Antibody Fv variants against Janthinobacterium immunity protein 22

The target was immunity protein 22 from Janthinobacterium, or possibly one domain of it: MAGSQSIVHVFACSGRFASWEALQAFLAPTYTADGDAVPSAFFLETGLTQYEPACLESAMLAAPAPLAQLLDGVSYGDSWLARAGADADAQGVLADTSVCVFAPNQLAHPQRSSLHYVGSYAYVIA

The starting binder was an antibody Fv: VH: QVQLQESGPGLVKPSQTLSLTCSFSGFSFYGNYIKIGWIRQPSGKGLEWLAYITGSGSTVYNPSLKSRLTISKDTSKNQVSLKITSVTAADTAVYFCARIAPILFHYWGQGTLVTVSS VL: DIQMTQSTSSLSASVGDRVTITCRASQRIDDALAWYQQKPGKAVKLLIYYASNLASGVPSRFSGSGSGTDYTLTISSLQQEDFATYFCQQLYSTPWTFGQGTKLEIK

A model of the two together, with the target as the first chain:
């Protein structure tokens, strides 16, 4: 996609996923024996129109924390982490799980997610 | 600041196992999908991606080399390691580690030369 | 696998020249292409991402263009520090692959 926007969509939740495997099962598509993709619950609820697994970053902590702690070390975070953290704090978010969806992945309806949608943020690649 | 630094043996004899270490700093590498990977460059040739490992421990290998590669991490030491078994002269290269980010390899180490020679 | 081809392995130019380096993918890659600069003994430096976006801190004399299978890196007015090797890379699908590089040398 020529001229694609560098936008990350940020989601958070608490107490929802018992394990890393449960989180990945919610996020990632599965495949039939014939190789056909079966959309994940996240894909269906957000209207994910392109899935590149390398462009989806998630994290889990043992206990809820401010979102900025979950996002420590996130890709391109110098340009957007502080804004996402401030928004999450203003929204009263304490989370044990974060999901970040980077370009070129596209979400038609991020606000329809069963995860809390913190917002979307332009990022800069330095 | 994100930094990565490779270390390796310099010289390895044919048929032995090549072991490389990437020491990193400036980010958390546990319980997340952050990727650290290995790339090599034979002299006068192009770059070849070898493998990556995530903060959660998931691994992905270049299929052309998968049977000979093992990538692993030691989170307490902020290190990622690569082993290549049964090396030949074709494995002589500069080896880089890199943090892989959406749509690019964002941060690279300076590289370490490994020569496979009798 | 997607093959990335840089048809020119070495290019000679003078300071002030306009330089164009090309890269071709064996299939469409939807602009999932990066350009890198490599100098001996230095970490590889990102120049361009998504085919045409300039990475932060990269001089504006660098630009990227192209789509589909054909991509171009342009240096509008070559500087002394730009003599290096330049690689393209696709991140459309694994295995992620690189062009063989174009070495830019002083004429």
């Amino acid at each position: 996609m020529a001229g694609s926007q560098s936008i990350v969509h940020v989601f958070a939740c608490s107490g929802r996923f018992a394990s890393w495997e449960a989180l990945q099962a919610f996020l990632a598509p599965t495949y039939t024996a014939d190789g056909d993709a079966v959309p994940s619950a996240f894909f269906l609820e957000t209207g994910l129109t392109q899935y590149e697994p390398a462009c989806l970053e998630s994290a889990m902590l043992a206990a809820p924390a401010p979102l900025a702690q979950l996002l420590d070390g996130v890709s391109y975070g110098d340009s957007w982490l502080a804004r996402a953290g401030a928004d999450a704090d203003a929204q009263g978010v304490l989370a044990d799980t974060s999901v970040c969806v980077f370009a070129p992945n596209q979400l038609a309806h991020p606000q329809r997610s069963s995860l809390h949608y913190v917002g979307s943020y332009a990022y800069v690649i330095a | 600041q994100v930094q990565l630094q490779e270390s390796g043996p310099g010289l390895v004899k044919p048929s032995q196992t090549l072991s490389l270490t990437c020491s990193f700093s400036g980010f958390s590498f546990y319980g997340n999908y952050i990727k650290i990977g290995w790339i090599r460059q034979p002299s006068g040739k192009g770059l070849e991606w070898l493998a990556y490992i995530t903060g959660s421990g998931s691994t992905v290998y270049n299929p052309s080399l998968k049977s000979r590669l093992t990538i692993s991490k030691d989170t307490s030491k902020n290190q990622v390691s690569l082993k290549i078994t049964s090396v030949t002269a074709a494995d002589t290269a500069v080896y880089f580690c890199a943090r892989i980010a959406p749509i690019l390899f964002h941060y690279w180490g300076q590289g370490t030369l490994v020569t496979v020679s009798s | 696998d997607i093959q990335m081809t840089q048809s020119t392995s070495s290019l000679s130019a003078s300071v002030g020249d306009r330089v164009t380096i090309t890269c071709r993918a064996s299939q469409r890659i939807d602009d999932a292409l990066a350009w890198y600069q490599q100098k001996p003994g230095k970490a590889v430096k990102l120049l361009i991402y998504y085919a045409s976006n300039l990475a932060s801190g990269v001089p504006s004399r660098f630009s990227g263009s192209g789509s589909g299978t054909d991509y171009t890196l342009t240096i509008s007015s070559l500087q002394q520090e730009d003599f290096a090797t330049y690689f393209c890379q696709q991140l459309y699908s694994t295995p992620w692959t690189f062009g063989q590089g174009t070495k830019l040398e002083i004429k």

The target site included the stretch from Q50 to A59, the helix and loop from L70 to Y76, F102 to P104, the C-terminal I125 and A126, and nearby Q5, S6 and W20. Numbering is sequential along each chain and follows no antibody scheme. All structures and binding effects were computed, and none was measured in a laboratory. Each variant was built on and compared with the reference, the best design up to that point.

The first variant combined heavy-chain K35→Q and S56→Y with light-chain S56→M. The starting design had no reliable binding pose, so its contacts were unknown. Predicted affinity fell, and the variant could not be placed with confidence either.

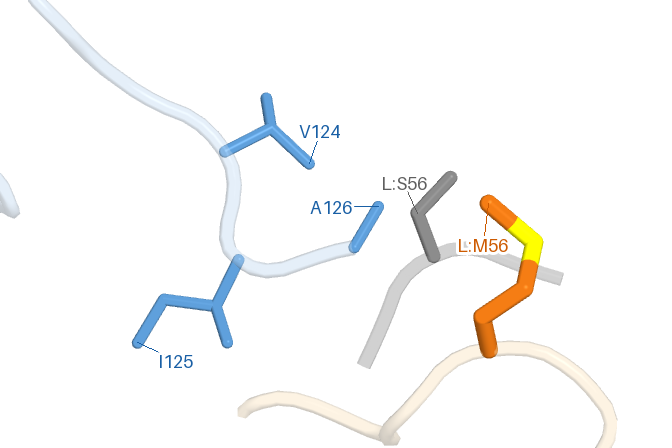
Light-chain S56→M near target V124, I125 and A126, with the old side chain gray, the new one orange and target residues blue. These views use one predicted model apiece and draw its polar contacts as dashes; the text goes by what most predictions agree on, which may be fewer bonds.

Heavy-chain G31→V, I34→T and K35→W altered CDR-H1 of the same starting design. The predicted effect was negative, and no dependable pose emerged to explain it.

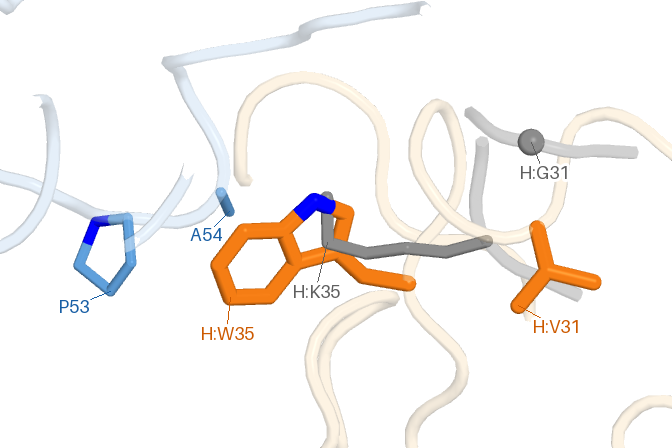
Heavy-chain K35→W and G31→V with target P53 and A54.

Heavy-chain S28→R and G31→Y in CDR-H1 were next paired with R99→F in CDR-H3. This variant underperformed in silico, and its binding geometry remained uncertain.

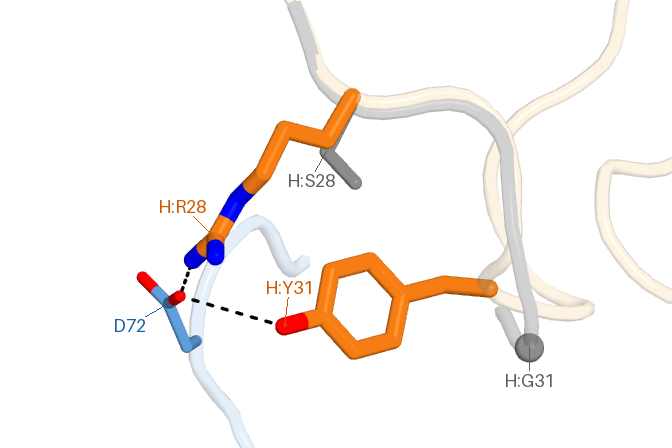
Heavy-chain G31→Y and S28→R near target D72, with the old binder superimposed on the new pose.

Heavy-chain P102→V replaced a CDR-H3 proline, again without known contacts. Predicted affinity rose sharply, and the variant became the reference. A well-defined pose appeared, with the valine against target C55, Y76 and F102. Its branched, nonpolar side chain probably suited this hydrophobic patch, and removing proline may also have freed the loop to fit.

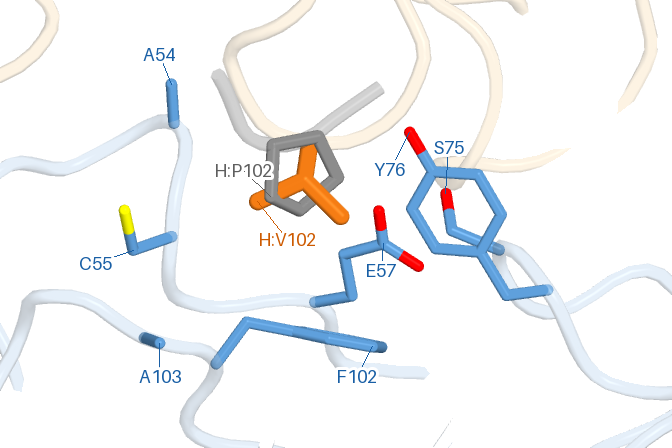
Heavy-chain P102→V among target residues including C55, Y76 and F102.

Heavy-chain T54→D changed a CDR-H2 residue that made no persistent contact with the target. Predicted affinity decreased. The aspartate made none either, but heavy-chain H106 lost its hydrogen bond to target Y76, heavy-chain Y52 left target A54, and light-chain Y50 left target I125. These indirect losses may have outweighed new contacts by heavy-chain Y33.

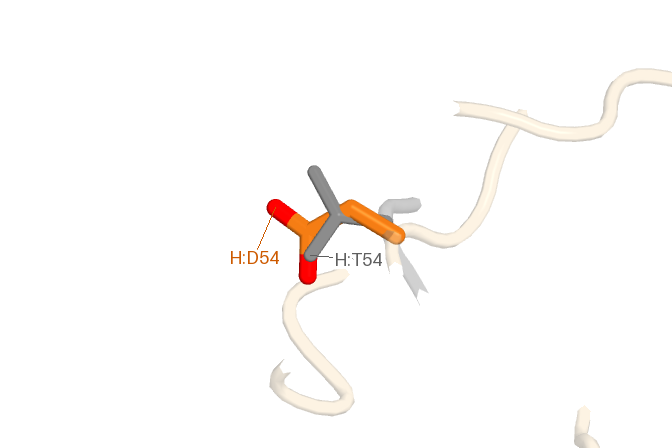
Heavy-chain T54→D, with no target residue near enough to draw.

Light-chain Y49→L replaced a framework tyrosine resting on target I125. By the model, the variant was less likely to bind. Leucine still touched I125, and heavy-chain N32 and Y33 gained interactions, so the contacts did not explain the result.

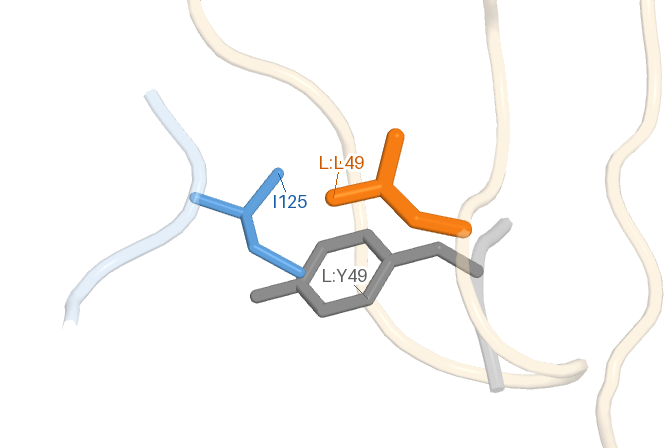
Light-chain Y49→L beside target I125.

Heavy-chain Y33→N replaced a tyrosine that lay against target E57, G73 and V74 and hydrogen-bonded to the L70 backbone. Predicted affinity fell steeply. Of these partners, asparagine kept only E57, suggesting that a short polar side chain could not span the surface the ring had covered.

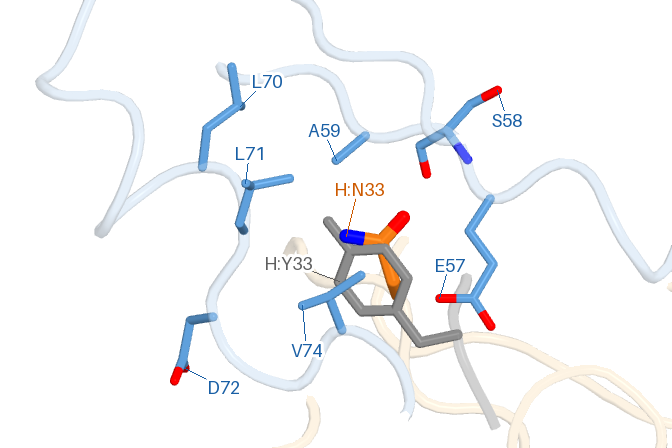
Heavy-chain Y33→N with target residues including E57, L70 and V74.

Heavy-chain Y33→E and Y52→F were combined with light-chain Y50→W. The three tyrosines had touched the target around V74, at A54 and at I125, respectively. The predicted effect was negative. In a shifted pose, the glutamate met target W20, E57 and S58, the phenylalanine had no lasting contact, and the tryptophan lay on target P104. Heavy-chain H106 also lost its bond to target Y76. No single mutation could be held responsible.

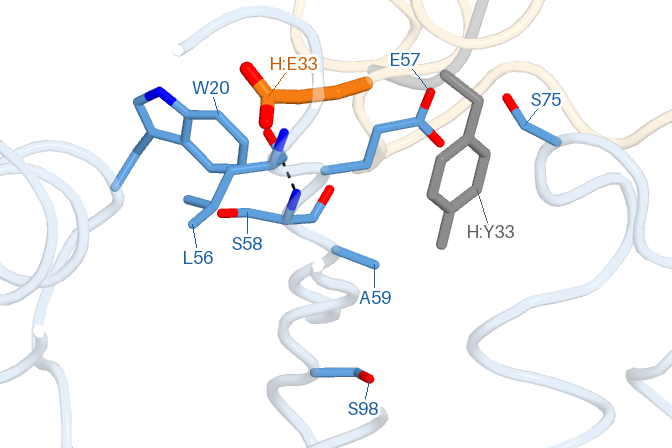
Heavy-chain Y33→E with target residues including W20, E57 and S58.

Another variant carried heavy-chain N32→S, Y33→W and H106→Y. In the reference, these positions engaged target W20 and S58, the patch around V74, and Y76, respectively. Predicted affinity decreased greatly. Serine preserved the asparagine's contacts and tryptophan added target A59 and L71, but the new tyrosine lost Y76 and only grazed A126. That loss or the bulk of tryptophan may have been costly, though neither was tested alone.

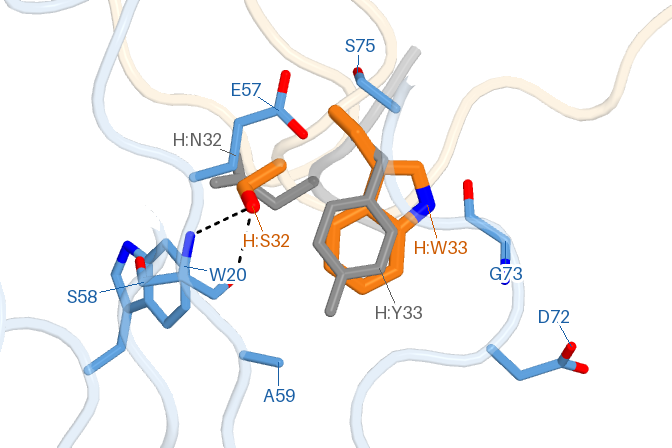
Heavy-chain Y33→W and N32→S with target residues including W20, E57, S58 and G73.

Heavy-chain Y52→N accompanied light-chain Y50→R and L91→F, at positions that had touched target A54, I125 and, marginally, P104. The variant underperformed badly in silico. It had no reliable pose, which left the cause unresolved.

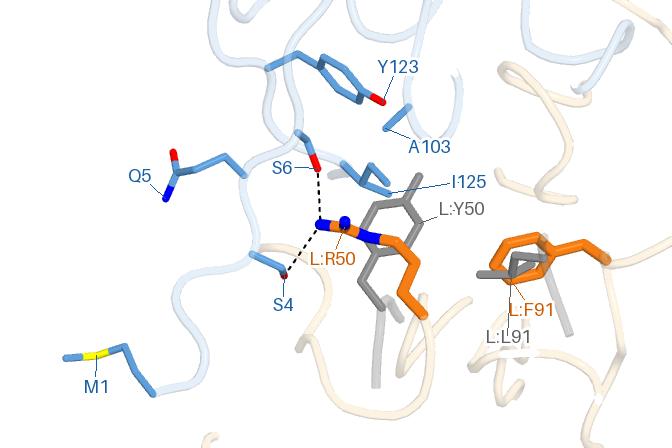
Light-chain Y50→R and L91→F with target residues including Q5, S6, A103 and I125.

Heavy-chain Y33→F was combined with light-chain A32→Y and Y49→T. The two original tyrosines had lain on the target's V74 patch and I125, respectively, while the alanine had no stable contact. Predicted affinity increased, and all three mutations entered the reference. Phenylalanine gave up the hydrogen bond to target L70 but kept E57, G73 and V74 and added A59 and L71. The new tyrosine reached target A103 and P104, and threonine still touched I125. Broader nonpolar packing was a plausible cause, although the credit could not be divided.

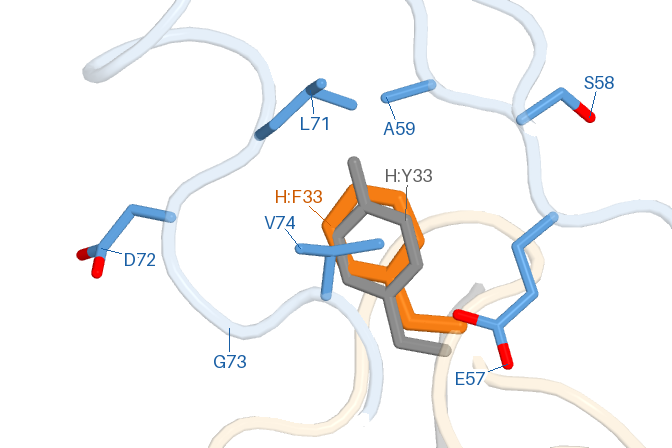
Heavy-chain Y33→F with target residues including E57, A59, L71, G73 and V74.

Heavy-chain T54→D was then tested on this reference, where the threonine still lacked a consistent target contact. The predicted effect was positive, and the mutation was carried forward. The aspartate did not engage the target, while light-chain Y50 gained target Q5 and heavy-chain K35 lost a salt bridge to target E57. These changes did not clearly explain the gain. The reversal from the earlier test suggested an indirect effect that depended on the rest of the binder.

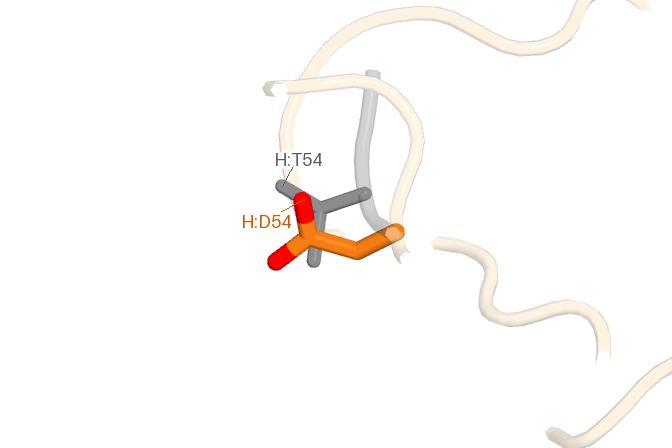
Heavy-chain T54→D, with no target residue within drawing range.

Light-chain W96→M replaced a CDR-L3 tryptophan that sat against target A54. The model made this variant much less likely to bind. Methionine did not hold that contact, and heavy-chain Y52 lost both its packing and its hydrogen bond at A54, although new bonds formed elsewhere. The large ring may have braced this part of the interface.

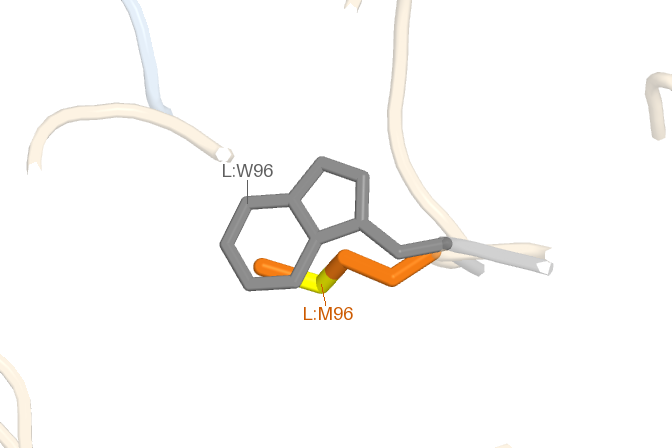
Light-chain W96→M, with the old binder superimposed on the new pose and no target residue near enough to draw.

Heavy-chain L104→K changed a CDR-H3 leucine in contact with target I125. Predicted affinity fell sharply, and the binder could no longer be placed reliably. A charged side chain was probably poorly tolerated against this nonpolar surface.

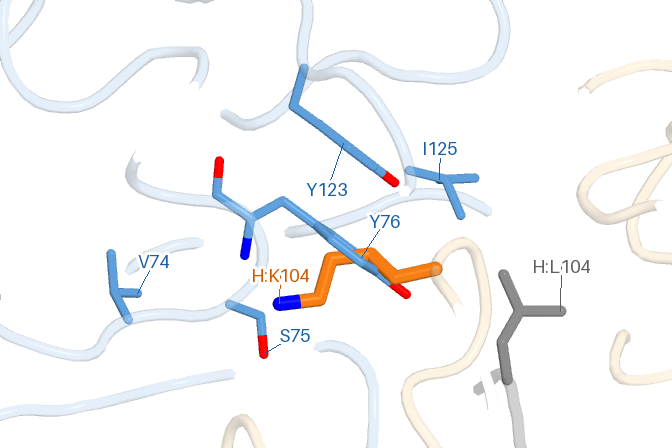
Heavy-chain L104→K, overlaid on the earlier design's pose, with target V74, S75, Y76, Y123 and I125.

The best design carried heavy-chain Y33→F, T54→D and P102→V with light-chain A32→Y and Y49→T. It far outperformed the starting design in silico and had a confidently predicted interface.

Its sequence was: VH: QVQLQESGPGLVKPSQTLSLTCSFSGFSFYGNFIKIGWIRQPSGKGLEWLAYIDGSGSTVYNPSLKSRLTISKDTSKNQVSLKITSVTAADTAVYFCARIAVILFHYWGQGTLVTVSS VL: DIQMTQSTSSLSASVGDRVTITCRASQRIDDYLAWYQQKPGKAVKLLITYASNLASGVPSRFSGSGSGTDYTLTISSLQQEDFATYFCQQLYSTPWTFGQGTKLEIK

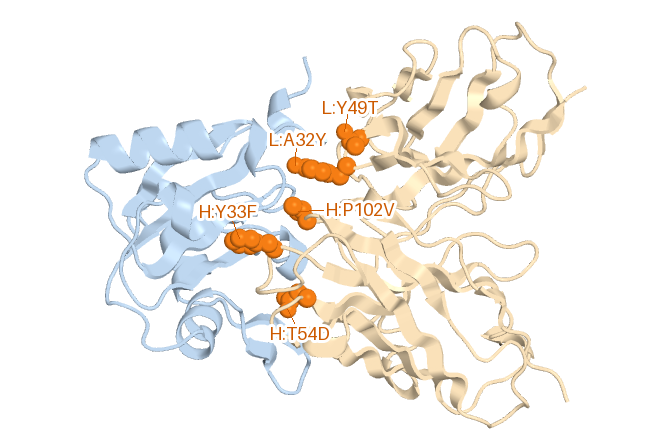
The final complex, with the target pale blue, the binder pale orange and side chains that differ from the start as orange spheres.

Overall, the predictions favored a nonpolar CDR-H3, with heavy-chain V102 on target C55, Y76 and F102, and heavy-chain L104 on target I125. They also favored heavy-chain H106 hydrogen-bonded to target Y76, and phenylalanine or tyrosine at heavy-chain position 33 over target E57, G73 and V74. Target A54 was best served by the aromatic pair of light-chain W96 and heavy-chain Y52. Light-chain Y32 on target P104 was supported only as part of a combination, and aspartate at heavy-chain position 54 helped in only one of two backgrounds. The clearest things to avoid, by the model, were proline at heavy-chain 102, a charged lysine at heavy-chain 104, a short polar residue at heavy-chain 33 and loss of the ring at light-chain 96.